# Mutating an antibody Fv against uracil phosphoribosyltransferase

The target is uracil phosphoribosyltransferase: MIRDENTNRADFIFYSNRINRLLVEEALNHLPVLPHTITTPVGRSYAGVKFEGKICGVSIMRAGEAMEQALRECCRSVRIGKILIQRDEETSQPKLFYDKLPEDIKERWVLLLDPMLATGGSALMAVDVLRSRGVPEEHICFLNLIASPEGAANFAQKFPKVRIVTAFVDQGLNEKNYIVPGLGDFGDRFYTL

The starting Fv, with each chain numbered sequentially, is: VH: QVQLVQSGAEVKKPGASVKVSCKASGYISEDYATHWVRQAPGQGLEWMGETLPFLRVTTYNEKFKGKATMTRDTSTSTAYMELSSLRSEDTAVYYCTIVNVPKLKDVYWGQGTLVTVSS VL: DIVMTQTPLSLSVTPGQPASISCRSSQSIPPLNPYNSLEWYLQKPGQSPKLLIYKISNRKSGVPDRFSGSGSGTDFTLKISRVEAEDVGVYYCFQRSSDGSTFGQGTKLEIK

A model of the two together, with the target as the first chain:
Amino acid sequence: MIRDENTNRADFIFYSNRINRLLVEEALNHLPVLPHTITTPVGRSYAGVKFEGKICGVSIMRAGEAMEQALRECCRSVRIGKILIQRDEETSQPKLFYDKLPEDIKERWVLLLDPMLATGGSALMAVDVLRSRGVPEEHICFLNLIASPEGAANFAQKFPKVRIVTAFVDQGLNEKNYIVPGLGDFGDRFYTL
Amino acid sequence: QVQLVQSGAEVKKPGASVKVSCKASGYISEDYATHWVRQAPGQGLEWMGETLPFLRVTTYNEKFKGKATMTRDTSTSTAYMELSSLRSEDTAVYYCTIVNVPKLKDVYWGQGTLVTVSS
Amino acid sequence: DIVMTQTPLSLSVTPGQPASISCRSSQSIPPLNPYNSLEWYLQKPGQSPKLLIYKISNRKSGVPDRFSGSGSGTDFTLKISRVEAEDVGVYYCFQRSSDGSTFGQGTKLEIK
Repeated sequence: MIRDENTNRADFIFYSNRINRLLVEEALNHLPVLPHTITTPVGRSYAGVKFEGKICGVSIMRAGEAMEQALRECCRSVRIGKILIQRDEETSQPKLFYDKLPEDIKERWVLLLDPMLATGGSALMAVDVLRSRGVPEEHICFLNLIASPEGAANFAQKFPKVRIVTAFVDQGLNEKNYIVPGLGDFGDRFYTL
Repeated sequence: QVQLVQSGAEVKKPGASVKVSCKASGYISEDYATHWVRQAPGQGLEWMGETLPFLRVTTYNEKFKGKATMTRDTSTSTAYMELSSLRSEDTAVYYCTIVNVPKLKDVYWGQGTLVTVSS
Repeated sequence: DIVMTQTPLSLSVTPGQPASISCRSSQSIPPLNPYNSLEWYLQKPGQSPKLLIYKISNRKSGVPDRFSGSGSGTDFTLKISRVEAEDVGVYYCFQRSSDGSTFGQGTKLEIK
């Protein structure tokens, strides 16, 4: 089933969107909250919580776009910035080509969106962009669908205060960066936690 | 080589709207941003706004917010700019231009579309 | 909004002599966003503008090496080391930004 690339694309997108919503909810659970009272149209009140500060998403394009919809489904009025990082044709290294971020981003909690963490170069560069705009490292939460062990280790080593929320850690780098079900104990712990 | 072909000249009355098209001949990737630029008779170039469809971003010059609407049909490689509530000072040549966002040197311009607004 | 101011607005040059056009922005161009670019365009009479220089100093392929761009911060310069008859037209500096872009007023270059 998963080995049939053409037949499984619709299934891949469907399952990815479901997982992305879970990633967003997990990331939101780590944000500071304050008690908040909600009054319904019929005059009843409920105890709840709300986020302490403002949030925004930041997509590492193009792949991060897949996670934007999940974020908007969880946070109706969320603002989403864009960072375009692609491989430089001459050096084969990641290169920043474009960014458009909220003007007040330094005052926000940032959900950084990239479904694929291979070598980590794009993610590292995106965090540097956010820090250059005044975002504290501890206000950044990186949401990721699939990570390589090397990429995850590199990212955590350089930015230990950035929270990482990932669904799968691959056993190694794969040439196509496809989701590989059955990621061993780490994957099982993620779903059972 | 990409060529941009714009729709033909138009004459409009004040208060009307105009929609200028800009079609690429040949393949262009979604990495191209489309800009709209106008030039009133005897005057300089004025940037109106841009669309980056692959990023779902549109940025308007503040002067044209609420007056210009920029869209793109990726299946036909055609960009559109609609200008509403036309006034005589909107008489100008309107250019589309595209730029490859990763490679800022890959820039192409349309031939321009004259829009004349007269009573 | 960023304002781009060109000087001079008109320039008359003897063939073979150098020319220099200045462009000043009202705000520094942020260096970290690579989409942000300071560009120079030439519009010959009756034609669409053509790109000469991007990213301050990079010459587009096919542009003669007598054209050079320089500058930093808010001050930028286009130089033509030896003006030729084909260089006649209006030169524009252009500040490209993801937050919005702006042309200078233009500098008309004529041959004496």

All structures and binding effects here are computed estimates, and only experiments could confirm them.

## Round 1: light-chain S98->Q

Light-chain S98->Q, in CDR-L3, is predicted to impair binding severely. In the starting design, our template, the serine rests against target Y98 and hydrogen-bonds to the backbone of target D99, while its own backbone bonds to target K100. The mutant cannot be placed reliably, but glutamine may be too long for so close a fit.

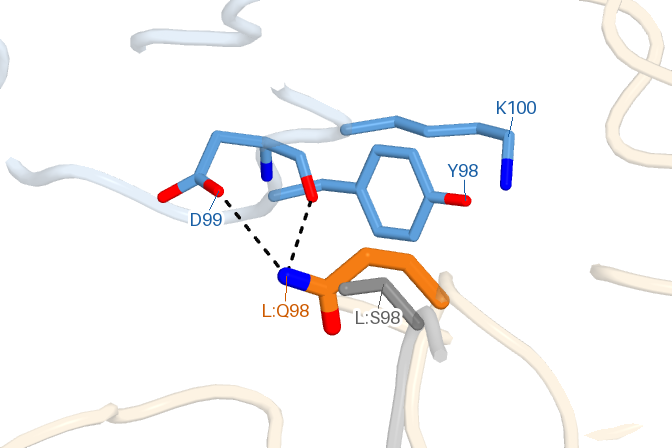
Light-chain S98->Q, with the old side chain gray, the new one orange, and target Y98, D99 and K100 blue. These views use one predicted model apiece and draw its polar contacts as dashes; the text follows the consensus of the predictions, so the two can differ.

## Round 2: light-chain N33->H

With N33->H in light-chain CDR-L1, predicted affinity is much lower. Asparagine lies against target D99 and hydrogen-bonds to its backbone. The mutant's position is uncertain, though a rigid, bulkier ring could plausibly spoil that geometry.

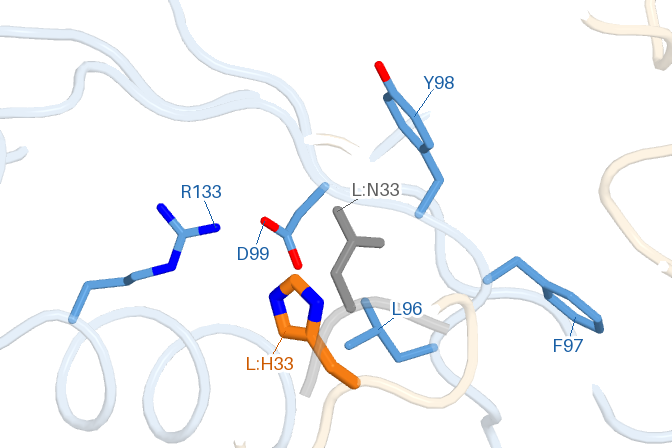
Light-chain N33->H near target L96, F97, Y98 and D99.

## Round 3: heavy-chain F54->D and light-chain D99->N

Heavy-chain F54->D (CDR-H2) with light-chain D99->N (CDR-L3) is disfavored by the calculation. In the template, the phenylalanine contacts target L84 and the aspartate forms a salt bridge with target K100. No dependable model emerges. Putting a charge beside leucine could be costly, as could neutralizing the lysine's partner.

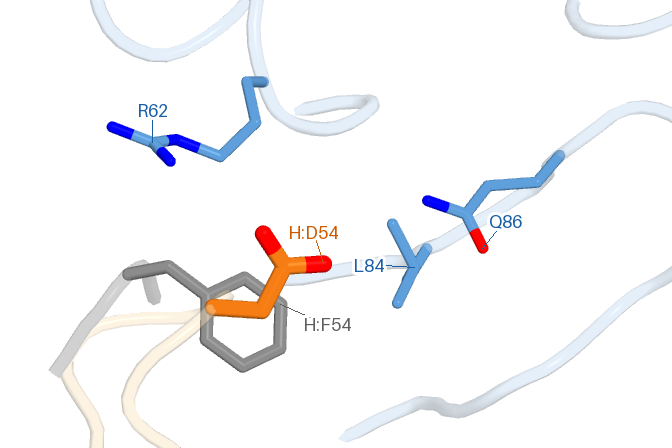
Heavy-chain F54->D with target R62, L84 and Q86.

## Round 4: heavy-chain D31->Y and light-chain P34->E

Together, heavy-chain D31->Y (CDR-H1) and light-chain P34->E (CDR-L1) are predicted to boost binding. The aspartate hardly reaches target Q86, whereas the longer tyrosine hydrogen-bonds to it. The proline sits against target L96 and F97; glutamate lies against target K95 and F97 and pairs backbone to backbone with target L96. Unlike proline, it has a backbone NH to offer a strand.

Nearby, light-chain N33 gains contact with target L96 and shifts its hydrogen bond from the backbone of target D99 to the side chain, while light-chain D99 loses its salt bridge. Either mutation could drive the gain, and both enter the template.

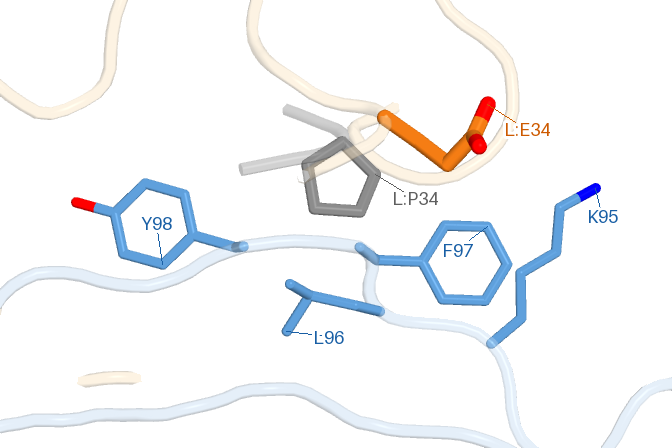
Light-chain P34->E alongside target K95, L96, F97 and Y98.

## Round 5: heavy-chain L52->F and light-chain N33->S

Pairing heavy-chain L52->F (CDR-H2) with light-chain N33->S leaves predicted affinity about the same. Phenylalanine keeps the leucine's contact with target Y98 and adds target L84. Serine still touches target L96 and bonds to the backbone of target F97, but gives up the asparagine's packing against target F97 and Y98 and its bond to target D99. Gains and losses may cancel, and the template is unchanged.

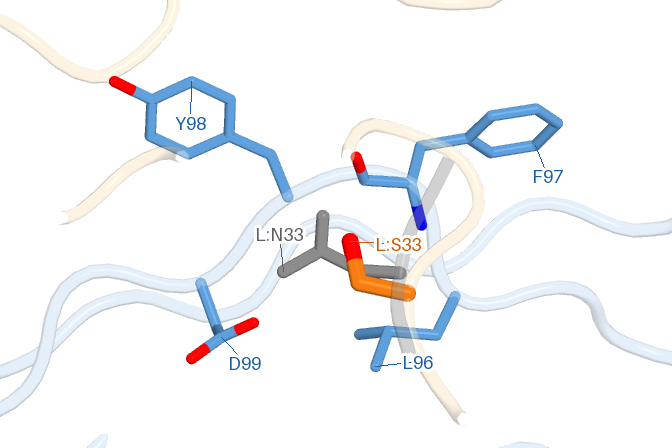
Light-chain N33->S beside target L96, F97, Y98 and D99.

## Round 6: light-chain E34->W and S98->F

Light-chain E34->W and S98->F are expected to reduce affinity sharply. The template uses these positions to hydrogen-bond with the target backbone at L96 and D99, respectively. The mutant has no trustworthy placement. Large aromatic rings may crowd the strand, and phenylalanine also lacks serine's hydroxyl.

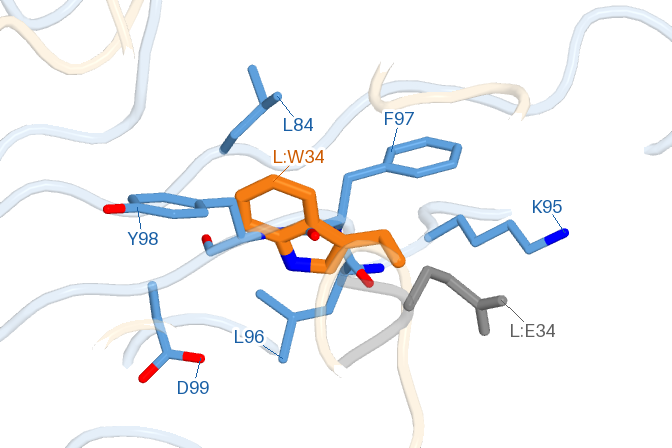
Light-chain E34->W, laid onto the template's pose, with target K95, L96, F97 and Y98.

## Round 7: heavy-chain V57->Q and light-chain Y35->M

The calculation strongly disfavors heavy-chain V57->Q (CDR-H2) combined with light-chain Y35->M (CDR-L1). The valine leans on target K100, while the tyrosine contacts target Y98 and pairs with the backbone of target F97. The new contacts are uncertain, but replacing shape-defining side chains with flexible ones may loosen the fit.

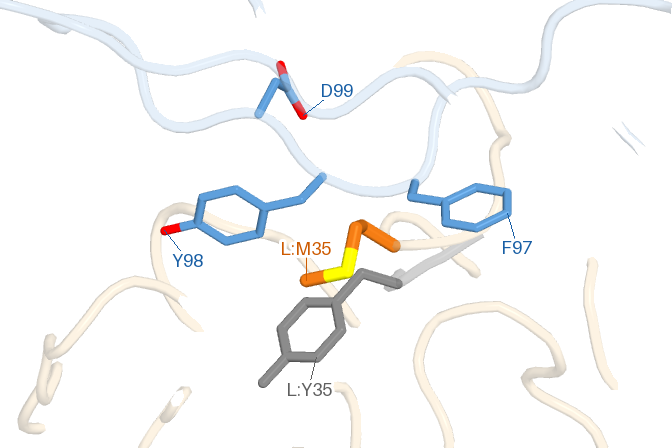
Light-chain Y35->M near target F97, Y98 and D99.

## Round 8: heavy-chain F54->L and P102->K

Heavy-chain F54->L and P102->K, the latter in CDR-H3, are predicted to improve binding. In this template F54 only grazes the target, whereas leucine settles against target R62 and L84. Lysine preserves the proline's contact with target F97 and is long enough to hydrogen-bond to target Q86.

Heavy-chain E50 also gains a hydrogen bond to target Y98, and light-chain D99 a salt bridge with target R133, although light-chain S98 loses its bond to target K100. The mutations share the credit and both are carried forward.

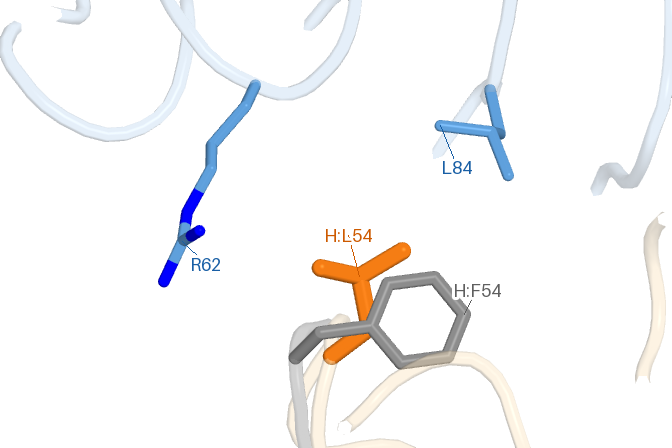
Heavy-chain F54->L with target R62 and L84.

## Round 9: light-chain E34->L and Y35->S

Predicted affinity is lower with light-chain E34->L and Y35->S. Leucine reproduces the glutamate's contacts, including backbone pairing with target L96. Serine retains the pairing with target F97 and adds a hydrogen bond to that backbone, but loses the tyrosine's contact with target Y98. Heavy-chain L54 also leaves target R62. Lost aromatic packing is a likely cause, though the missing negative charge near target K95 could contribute.

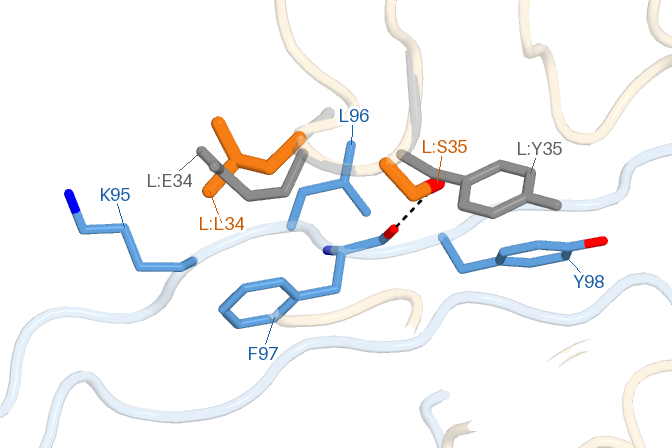
Light-chain E34->L and Y35->S along target K95, L96, F97 and Y98.

## Round 10: light-chain S98->I

On its own, light-chain S98->I is predicted to diminish binding greatly. Branched, nonpolar isoleucine cannot supply serine's hydrogen bond to the backbone of target D99, and the complex is not modelled with confidence. Alongside the glutamine and phenylalanine results, this suggests there is room only for a small side chain.

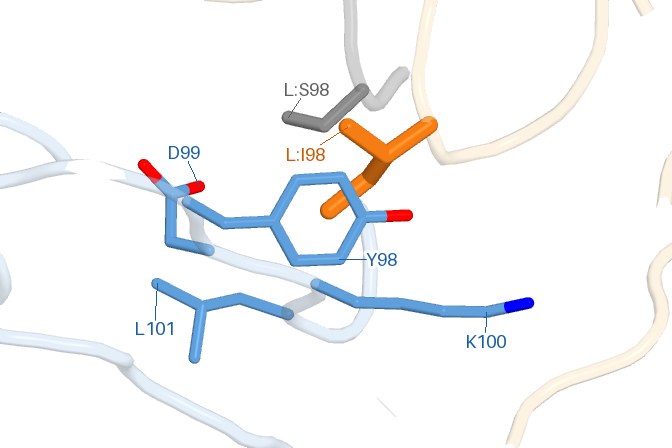
Light-chain S98->I beside target Y98, D99, K100 and L101.

## Round 11: heavy-chain L55->S and R56->T

Heavy-chain L55->S and R56->T, both in CDR-H2, give much lower predicted affinity. The leucine nestles among target M61, K82 and Y98, with its backbone bonded to that lysine, and the arginine forms a salt bridge with E65 on a target helix. The mutant's placement is unreliable, but short polar residues probably replace neither the hydrophobic bulk nor the charge.

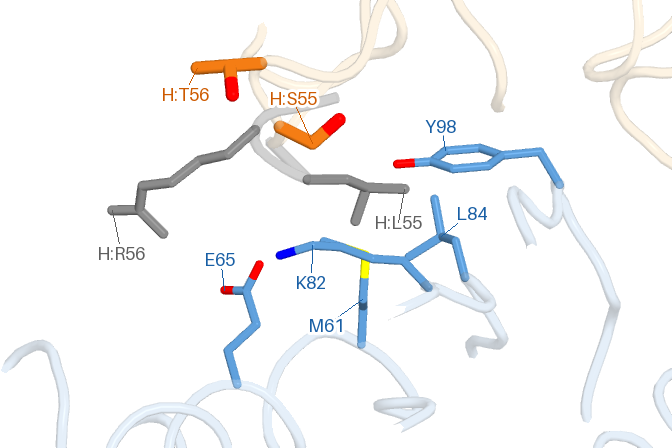
Heavy-chain L55->S and R56->T with target M61, E65, K82 and Y98.

## Round 12: heavy-chain L54->Y and light-chain D99->E

Heavy-chain L54->Y with light-chain D99->E is predicted to make little difference to binding. Tyrosine touches target R62 and L84 just as leucine does. Glutamate keeps the salt bridge with target K100 but drops the one with target R133. Other contacts shuffle in both directions. The similar chemistry seems to be tolerated, and the template stays as it is.

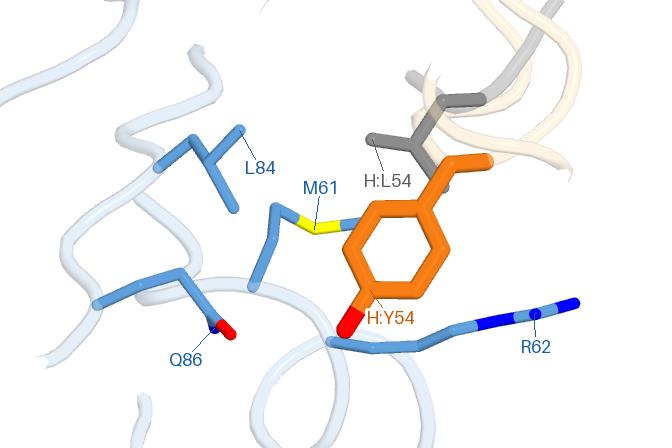
Heavy-chain L54->Y among target M61, R62, L84 and Q86.

## Round 13: heavy-chain L52->F

Heavy-chain L52->F, now alone, is expected to enhance affinity. Leucine contacts only target Y98, while the broader ring spans target Y98 and L84, taking over the latter contact from heavy-chain L54. It probably covers this hydrophobic patch better, and it joins the template. Light-chain N33->S may have masked the benefit in round 5, although that template was different.

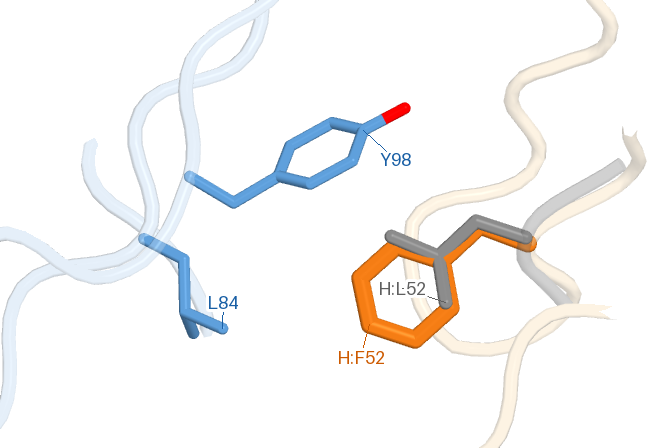
Heavy-chain L52->F with target L84 and Y98.

## Round 14: heavy-chain F52->W

Heavy-chain F52->W is predicted to impair binding. Tryptophan still touches target L84 and Y98, but its neighbors suffer: heavy-chain E50 and V101 lose their contacts with target Y98, and heavy-chain L55 no longer packs against target K82. The double ring appears to overfill a space that phenylalanine suits.

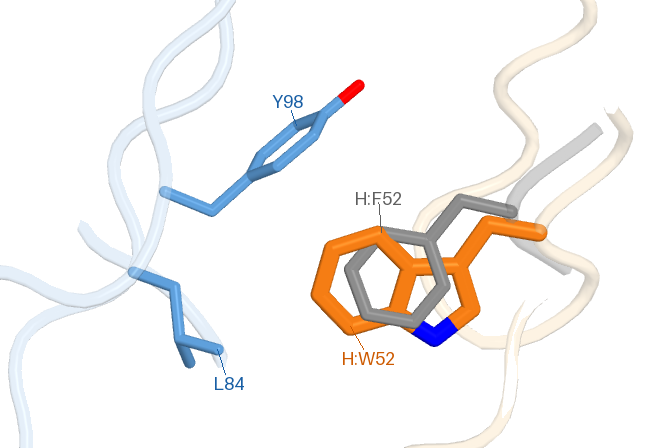
Heavy-chain F52->W with target L84 and Y98.

## Round 15: heavy-chain Y31->P and light-chain Y35->W

Heavy-chain Y31->P plus light-chain Y35->W is strongly disfavored by the calculation. The antibody shifts on the target. Proline touches target Y98 in place of the tyrosine's contacts with target L84 and Q86. Tryptophan moves to target D99 and K100, abandoning target Y98 and the backbone pairing with target F97.

Heavy-chain E30 also loses a salt bridge with target R62. New contacts, including a bridge from heavy-chain E50 to target K100, apparently cannot compensate for the displaced anchors.

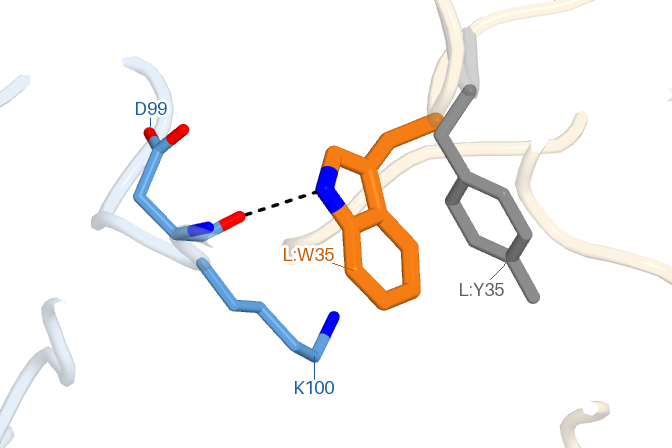
Light-chain Y35->W near target D99 and K100, with the old binder laid onto the new pose.

## Round 16: heavy-chain F52->W and R56->N

Combining heavy-chain F52->W and R56->N is expected to reduce affinity. Tryptophan keeps the contacts with target L84 and Y98 but disturbs the same neighbors as before. Short, neutral asparagine only brushes target E65 and K82, so the arginine's salt bridge is gone. Since tryptophan alone is already disfavored, the cost of losing that bridge is unclear.

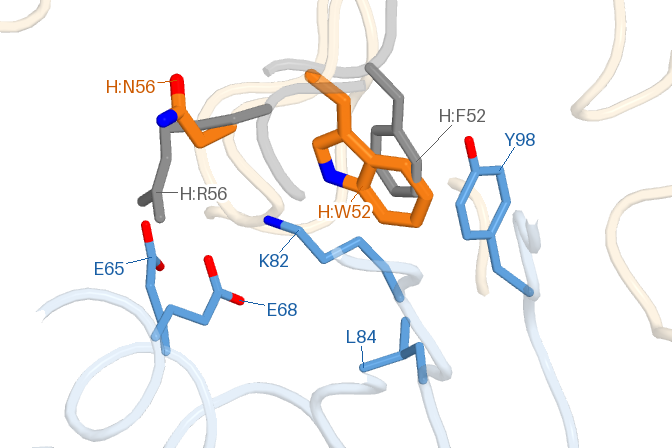
Heavy-chain F52->W and R56->N with target E65, K82, L84 and Y98.

## Round 17: heavy-chain V101->T

Heavy-chain V101->T, in CDR-H3, is predicted to diminish binding drastically. Valine sits against target Y98, while threonine merely skims target F97. Heavy-chain F52 also loses target L84, and light-chain D99 its bridge to target K100. The residues are similar in shape, so swapping a methyl for a hydroxyl probably disrupts a spot that needs to be nonpolar.

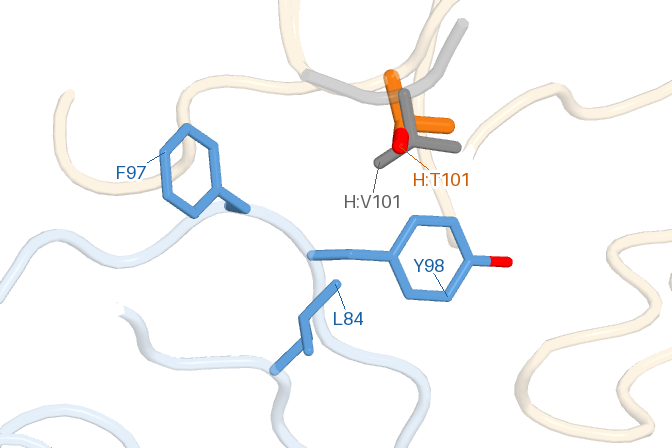
Heavy-chain V101->T near target L84, F97 and Y98.

## The final design and what the target wants

The best design is the round 13 template, carrying heavy-chain D31->Y, L52->F, F54->L and P102->K and light-chain P34->E. Its predicted affinity is much higher than the starting design's, and its interface is modelled with confidence.

Its sequence is: VH: QVQLVQSGAEVKKPGASVKVSCKASGYISEYYATHWVRQAPGQGLEWMGETFPLLRVTTYNEKFKGKATMTRDTSTSTAYMELSSLRSEDTAVYYCTIVNVKKLKDVYWGQGTLVTVSS VL: DIVMTQTPLSLSVTPGQPASISCRSSQSIPPLNEYNSLEWYLQKPGQSPKLLIYKISNRKSGVPDRFSGSGSGTDFTLKISRVEAEDVGVYYCFQRSSDGSTFGQGTKLEIK

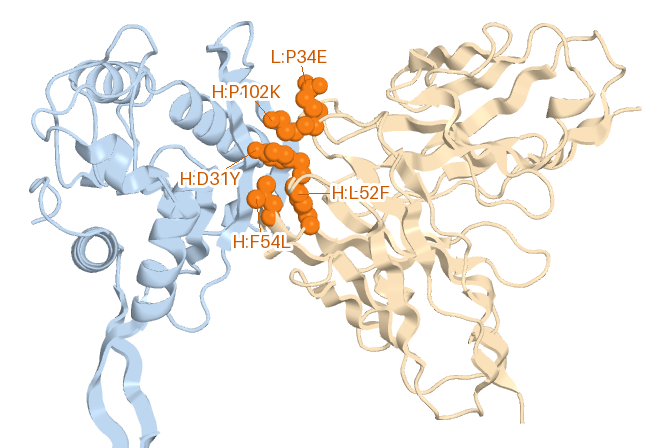
The final complex, with the target pale blue, the antibody pale orange and the mutated side chains as orange spheres.

The predictions favor a closely fitted hydrophobic cluster around target Y98 and L84. The heavy chain supplies phenylalanine at 52, leucine at 55 and valine at 101, and light-chain Y35 adds a ring. Heavy-chain 54, beside target R62, appears to accept leucine or tyrosine.

Along the target strand from K95 to K100, they favor backbone pairing through light-chain E34 and Y35, with compact polar residues at light-chain 33 and 98. Around the edges, heavy-chain Y31 and K102 reach target Q86. Salt bridges link heavy-chain E30 to target R62, heavy-chain R56 to target E65, and light-chain D99 to target K100 and R133, though their individual worth is untested.

The calculations argue against enlarging light-chain S98, putting histidine at light-chain 33 or tryptophan at heavy-chain 52, and making heavy-chain V101 polar. Every variant that replaces light-chain Y35 or heavy-chain L55 or R56 is also disfavored, although always alongside another mutation.